Researcher: The target is L-dopachrome isomerase from Multicrustacea, in a sequence that may be one domain of the protein.
Target sequence: MPQLEISTNIPKEKVTSDIILTLSKELTAAVGKPEQYITVRVLPDQLMSFGGTLEPCATAHIMSIGKLGIEENKAIAAKIFSAVEKLLGIPNDRMYILFNDQPSSNVGFKGTTFHQILGR
Starting nanobody sequence: QVQLVESGGGLVQPGGSLRLSCVDSRSLVSKYDSNWYRQAPGKERELVAALRRRGTTYYADSVKGRFTISRDNAKNTVYLQMRDLKPEDTAVYYCNLFSPRRRGRDPWGQGTQVTVSS

This is the structural model for those sequences.
Amino acid sequence: MPQLEISTNIPKEKVTSDIILTLSKELTAAVGKPEQYITVRVLPDQLMSFGGTLEPCATAHIMSIGKLGIEENKAIAAKIFSAVEKLLGIPNDRMYILFNDQPSSNVGFKGTTFHQILGR
Amino acid sequence: QVQLVESGGGLVQPGGSLRLSCVDSRSLVSKYDSNWYRQAPGKERELVAALRRRGTTYYADSVKGRFTISRDNAKNTVYLQMRDLKPEDTAVYYCNLFSPRRRGRDPWGQGTQVTVSS
């Protein structure tokens, strides 16, 4: 159920498949859910700014069914900001992360919702 | 124009060492994030090591503990020291400089071949 989506002005040729798989492992560790339910997407080559400049920057969304409380989000943010800086070179003061905690009824999978899959 | 040249590749036996160099005659390496990528035949290019301007480093799990990225600002050179080389390290290695202040695509070199064979 966890999703990480990153939109960035980093060029596509710098965003390799190993970076995507490494981010998947980082999100797995950060949220503590099985990697088989995790999806990661990086949208490179985006025309975007941060603070009025076009230097490297990003916006990120993290969705999960639960596990996105106040303290959990602080810990997840620390891990994801660090991973993104290491892998993509985006400083932590040039990216926003939006956390989106969803009820199980709002996430579809296997032809139904997680409300049904989780017996809720 | 930016002229980026990788060098230091070659044929080496397993367990051996090589040091790759990346020189850019027109750019200050201190103002760029420095990256080493590699591409083996039939595989996608992968990020091997990075040195960010702020000093943070990254290493792929496959090379962690064996490879070291560094920069010599006086010589305007980026290095990749490779130790304990393995056949799976065989690839063309590319240096890439990435400036947070430069828009558009960063320059790529022609690469340097590393071959690890018994």
Every structure here, and every verdict on binding, comes from a model's computed reading of the interface, not from a measurement. The first step is R to E at position 102, in CDR3. Could you say whether the binder is then predicted to attach to the target better than before?

Modeller: Counting straight along the chain, R102 sits in the third binding loop but has no lasting contact with the target. With the replacement, the binder is predicted to attach better, so E102 is carried forward. The new glutamate doesn't touch the target either, and nearby R103 of the binder loses its contact with the target's L54. The contacts therefore don't explain the gain.

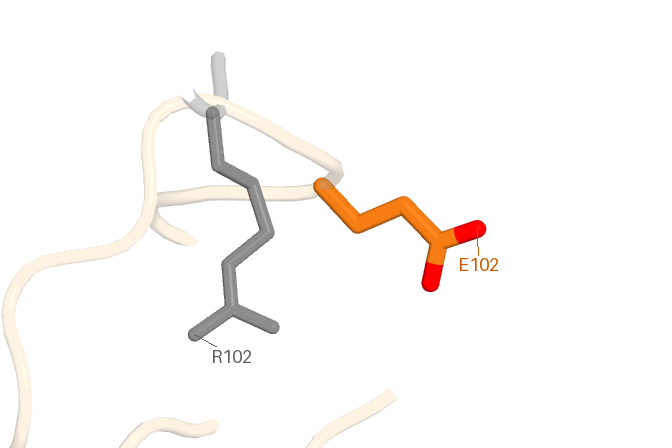
R to E at position 102, with the old side chain gray, the new one orange and the old binder laid onto the new pose; no target residue is close enough to be drawn in blue. Dashes in these pictures mark polar contacts in a single prediction; the discussion ignores those that don't recur across predictions.

Researcher: Next is T to I at position 56, in CDR2. The threonine rests against the target's K86. If we make this replacement, do we lose predicted affinity?

Modeller: No, the model expects us to gain it, and I56 joins the incumbent. The isoleucine touches both E85 and K86 of the target. Around it, the binder's R54 gives up P91 and its salt bridge with D93 and forms one with E85 instead, while the backbone of L97 gains a hydrogen bond to K14. A likely reason is that the larger, greasier side chain covers more of the target's surface than threonine does.

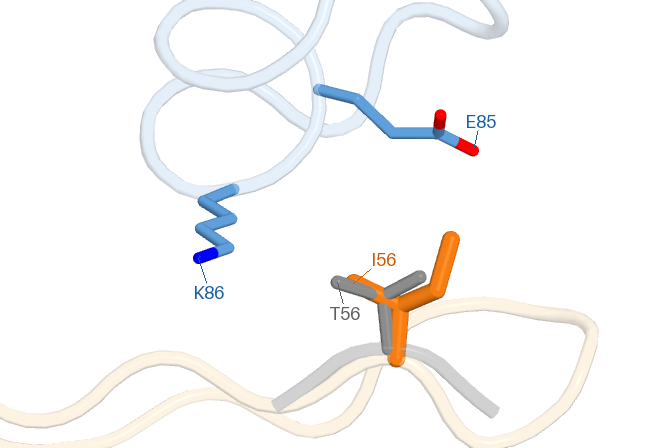
T to I at position 56, shown with the target's E85 and K86.

Researcher: Now R to N at position 52, also in CDR2. Is this variant predicted to be a stronger binder than the incumbent?

Modeller: The arginine it replaces is busy: its side chain hydrogen-bonds to the target's backbone at E85, K86 and L87, and it lies against G89. The variant is predicted to be far weaker, so R52 stays. The model can't place N52 with any confidence, so its contacts can't be read. Asparagine is shorter and uncharged, and probably can't replace that set of bonds.

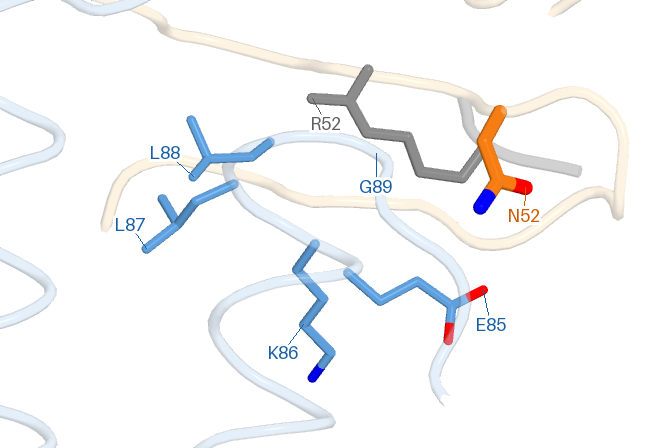
R to N at position 52, with the variant laid onto the earlier design's pose, near the target's E85, K86, L87, L88 and G89.

Researcher: This step makes three replacements together: D to Q at position 33 in CDR1, and F to W at position 98 and P to L at position 100, both in CDR3. D33 only grazes the target's G89, F98 touches I10, P11, K14 and P56, and P100 touches P56. Would the set likely compromise the binder's hold on the target?

Modeller: Unlikely; the predicted hold tightens, and all three are carried forward. Q33 now hydrogen-bonds through its side chain to the backbone of G89 and lies against that residue. W98 keeps I10 and K14, gives up P11 and P56, and reaches L88. L100 still touches P56, and the binder's R52 adds a contact with K86. The glutamine's new bond may help, but the three arrive together, so none can be given the credit.

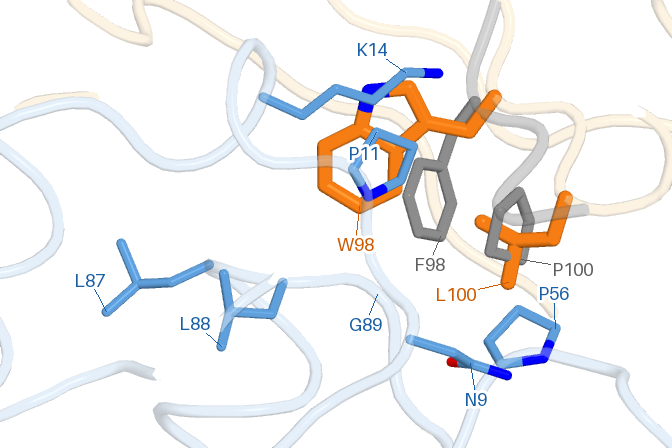
F to W at position 98 and P to L at position 100, shown with the target's N9, P11, K14, P56, L87, L88 and G89.

Researcher: Y to D at position 58, in CDR2, comes next. The tyrosine lies against the target's K86 and L87. Could you say whether the binder is then predicted to attach better than the incumbent?

Modeller: No, it is predicted to attach far less well, and Y58 stays. No reliable placement of D58 emerges, so there are no new contacts to report. An aspartate might be expected to suit a lysine, but it is small and has no ring, so it probably can't cover K86 and L87 as tyrosine does.

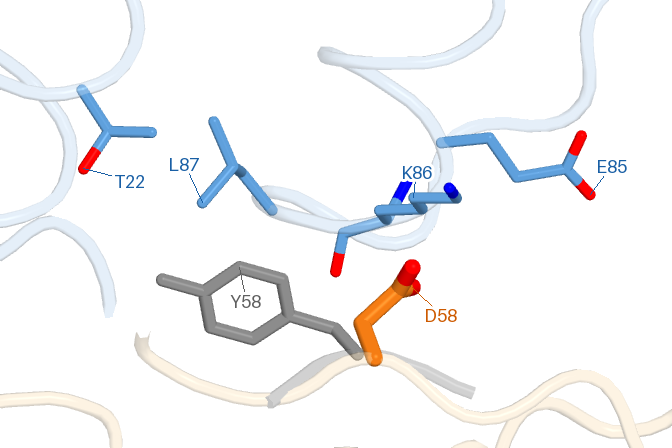
Y to D at position 58, with the variant laid onto the earlier design's pose, near the target's T22, E85, K86 and L87.

Researcher: What about R to H at position 54, in CDR2? In the incumbent, that arginine forms a salt bridge with the target's E85. Do we lose predicted affinity?

Modeller: Yes, predicted affinity falls sharply, and R54 is kept. The histidine touches K86 instead, and the salt bridge with E85 is gone. Histidine is shorter and mostly uncharged at neutral pH, so losing that charge pairing is the likely cost.

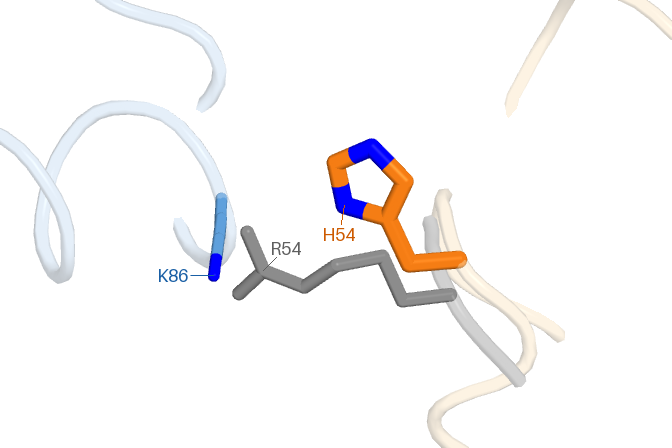
R to H at position 54, with the old binder laid onto the new pose, near the target's K86.

Researcher: Back to position 102, now E to S. The glutamate doesn't touch the target. Is the variant predicted to be a stronger binder than the incumbent?

Modeller: No, the two are predicted to be about equivalent, and the incumbent keeps E102. S102 makes no contact of its own. Elsewhere in CDR3, N96 now lies against K14, the backbone of G104 hydrogen-bonds to K14, and R105 touches P11, while W98 loses I10. These small trades may roughly cancel out.

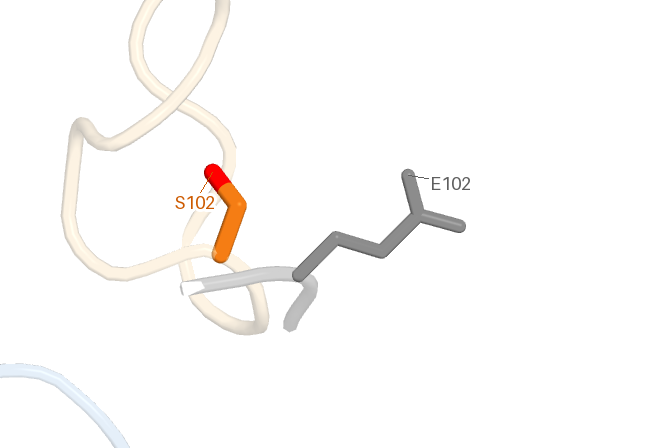
E to S at position 102, with the old binder laid onto the new pose; no target residue is close enough to be drawn.

Researcher: Then A to W at position 50, in CDR2, where the alanine has only a marginal contact with the target's K86. Would this likely compromise the predicted hold?

Modeller: Yes, severely, according to the model, so A50 stays. The tryptophan has no dependable placement, which leaves its contacts unknown. It is a very large side chain in place of a very small one, and there is probably no room for it.

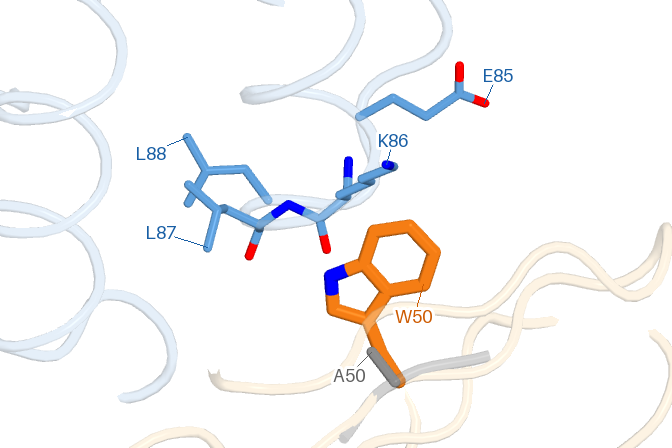
A to W at position 50, with the variant laid onto the earlier design's pose, near the target's E85, K86, L87 and L88.

Researcher: Another step with three replacements: Q to N at position 33, R to G at position 53 and W to F at position 98. Q33 bonds to the backbone of G89, R53 in CDR2 only skims E55, P56 and P91, and W98 touches I10, K14 and L88. Is the binder predicted to attach better with all three?

Modeller: No, it is predicted to attach far less well, and none is adopted. N33 merely grazes G89, G53 touches nothing, and F98 has only slight contact with K14 and L88. The whole binder also shifts. Y37 loses its hydrogen bond to the backbone of K14 and its contact with T16, and E44 loses its bond to S17. In return, R54 pairs with D93, and Y58 touches and hydrogen-bonds to E85. The smaller side chains may anchor the binder less firmly, but this step can't show which replacement matters most.

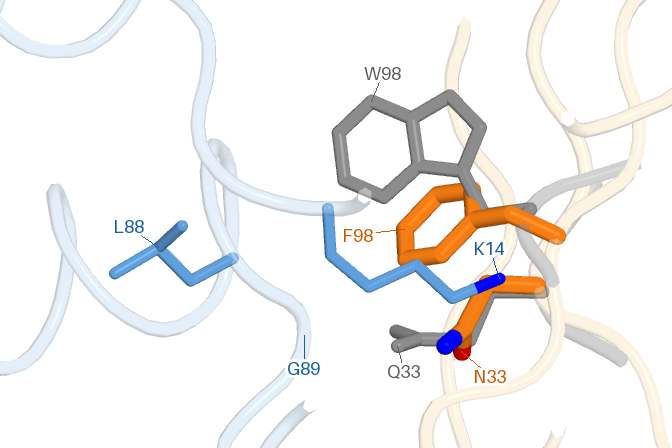
W to F at position 98 and Q to N at position 33, with the old binder laid onto the new pose, near the target's K14, L88 and G89.

Researcher: Position 52 again, now R to I. The arginine still bonds to the backbone of E85, K86 and L87, and it touches K86 and G89. Do we lose predicted affinity?

Modeller: Yes, a great deal of it, by the model's estimate, and R52 remains. I52 can't be placed confidently. Isoleucine's side chain can't form hydrogen bonds at all, which probably leaves those backbone groups without a partner.

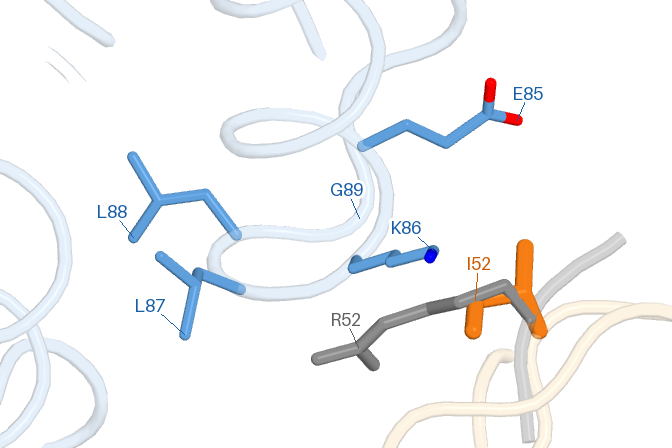
R to I at position 52, with the variant laid onto the earlier design's pose, near the target's E85, K86, L87, L88 and G89.

Researcher: And Y to W at position 58, where the tyrosine covers K86 and L87? Is that variant predicted to be a stronger binder than the incumbent?

Modeller: No, it is predicted to be far weaker, and Y58 holds its place. Yet W58 touches the same two target residues, so the contacts don't explain the drop. Tryptophan's greater bulk may fit poorly here, but that is only a guess.

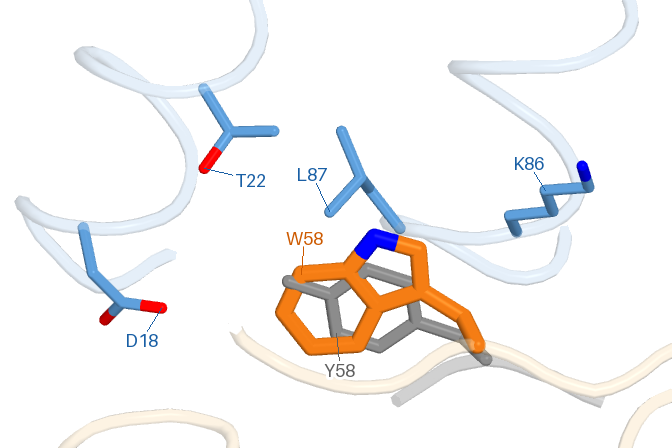
Y to W at position 58, shown with the target's D18, T22, K86 and L87.

Researcher: Next, S to D at position 99, in CDR3. The serine has a faint contact with the target's K14. Would the replacement likely compromise the predicted hold?

Modeller: Unlikely; the predicted hold stays about the same, and the incumbent keeps S99. D99 makes no lasting contact with the target. Its negative charge could in principle attract K14, but no such pairing appears in the model.

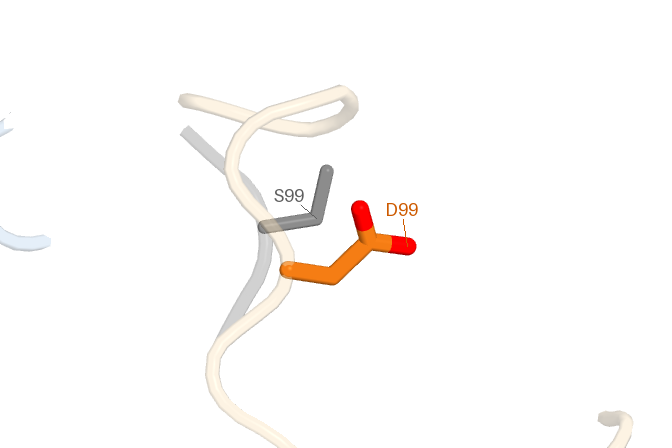
S to D at position 99; no target residue is close enough to be drawn.

Researcher: Y to H at position 58 keeps a ring, though a smaller one, over K86 and L87. Is the binder predicted to attach better than the incumbent?

Modeller: No, far less well, by prediction, and Y58 stays. The model gives no trustworthy position for H58. The histidine ring is smaller and more polar, so it probably covers this patch less well.

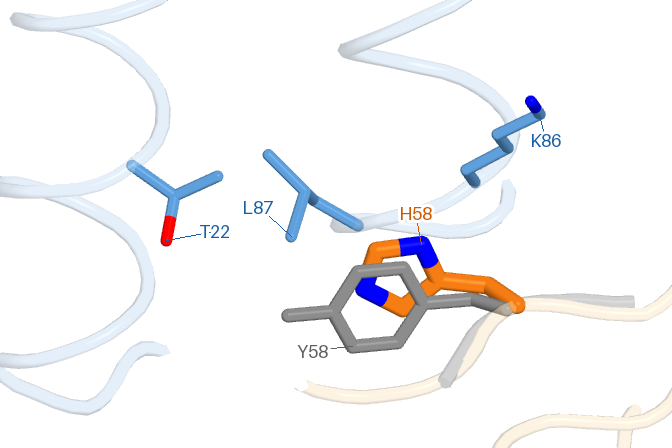
Y to H at position 58, with the variant laid onto the earlier design's pose, near the target's T22, K86 and L87.

Researcher: R to K at position 52 keeps the positive charge where the arginine bonds to the backbone of E85, K86 and L87. Do we lose predicted affinity?

Modeller: Yes, the predicted loss is again large, and R52 stays. K52 has no confident placement either. Charge alone doesn't seem to be enough: arginine has more hydrogen-bonding groups than lysine, and this spot probably uses them.

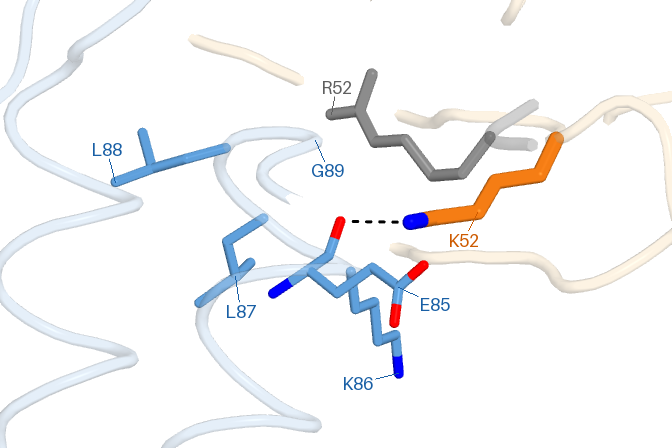
R to K at position 52, shown with the target's E85, K86, L87, L88 and G89.

Researcher: Now D to K at position 106, in CDR3, where the aspartate forms a salt bridge with the target's K14. Is the variant predicted to be a stronger binder than the incumbent?

Modeller: No, it is predicted to be far weaker, and D106 is kept. K106 can't be placed reliably. The replacement puts a positive charge where a negative one paired with a lysine, so attraction probably turns into repulsion.

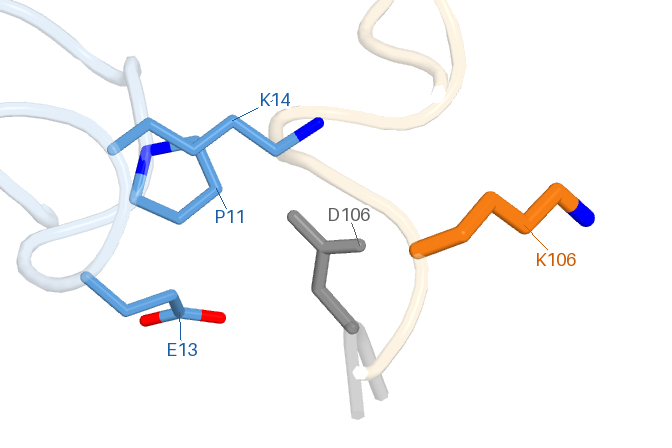
D to K at position 106, with the variant laid onto the earlier design's pose, near the target's P11, E13 and K14.

Researcher: Last, I to F at position 56, where the isoleucine rests on the target's E85. Would this likely compromise the predicted hold?

Modeller: Yes, heavily, by the model's reckoning, so I56 stays. The phenylalanine has no confident placement. Its flat, bulkier ring probably doesn't fit where isoleucine does.

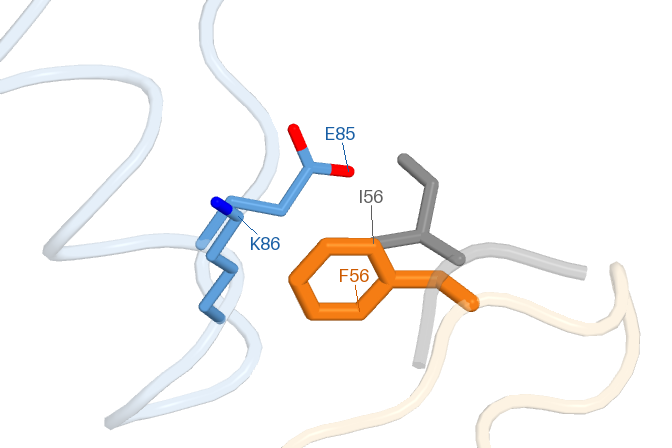
I to F at position 56, shown with the target's E85 and K86.

Researcher: So which design is the overall best?

Modeller: The one reached at the fourth step: the start plus R102E, T56I, D33Q, F98W and P100L. It is predicted to bind far better than the start, with moderate confidence in the modelled interface.
Final sequence: QVQLVESGGGLVQPGGSLRLSCVDSRSLVSKYQSNWYRQAPGKERELVAALRRRGITYYADSVKGRFTISRDNAKNTVYLQMRDLKPEDTAVYYCNLWSLRERGRDPWGQGTQVTVSS

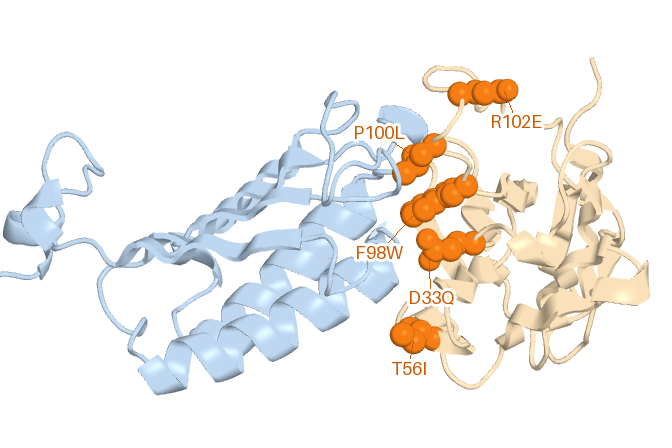
The whole final complex, with the target pale blue, the binder pale orange and the side chains that differ from the start as orange spheres.

Researcher: What does this target want from a binder?

Modeller: The predictions favor a CDR2 fitted closely to the target's E85 to G89 stretch. Position 52 wants arginine: asparagine, isoleucine and lysine all fare far worse. Position 58 wants tyrosine, since aspartate, histidine and tryptophan all fail badly in the model, the last despite keeping its contacts. Position 54 favors arginine, facing E85, over histidine. Position 56 favors isoleucine over threonine, but not phenylalanine. At position 50, keep the small alanine and avoid tryptophan.

In CDR3, position 106 wants a negative charge facing K14, not a positive one. Glutamine at 33, tryptophan at 98 and leucine at 100 look favorable as a set, but their separate shares are unknown. Away from direct contact, position 102 favors glutamate over arginine, with serine about equal to glutamate, and position 99 accepts serine or aspartate alike.

Y37, E44, L47, N96 and R101 also make modelled contacts, but no step replaces them, so their importance remains untested.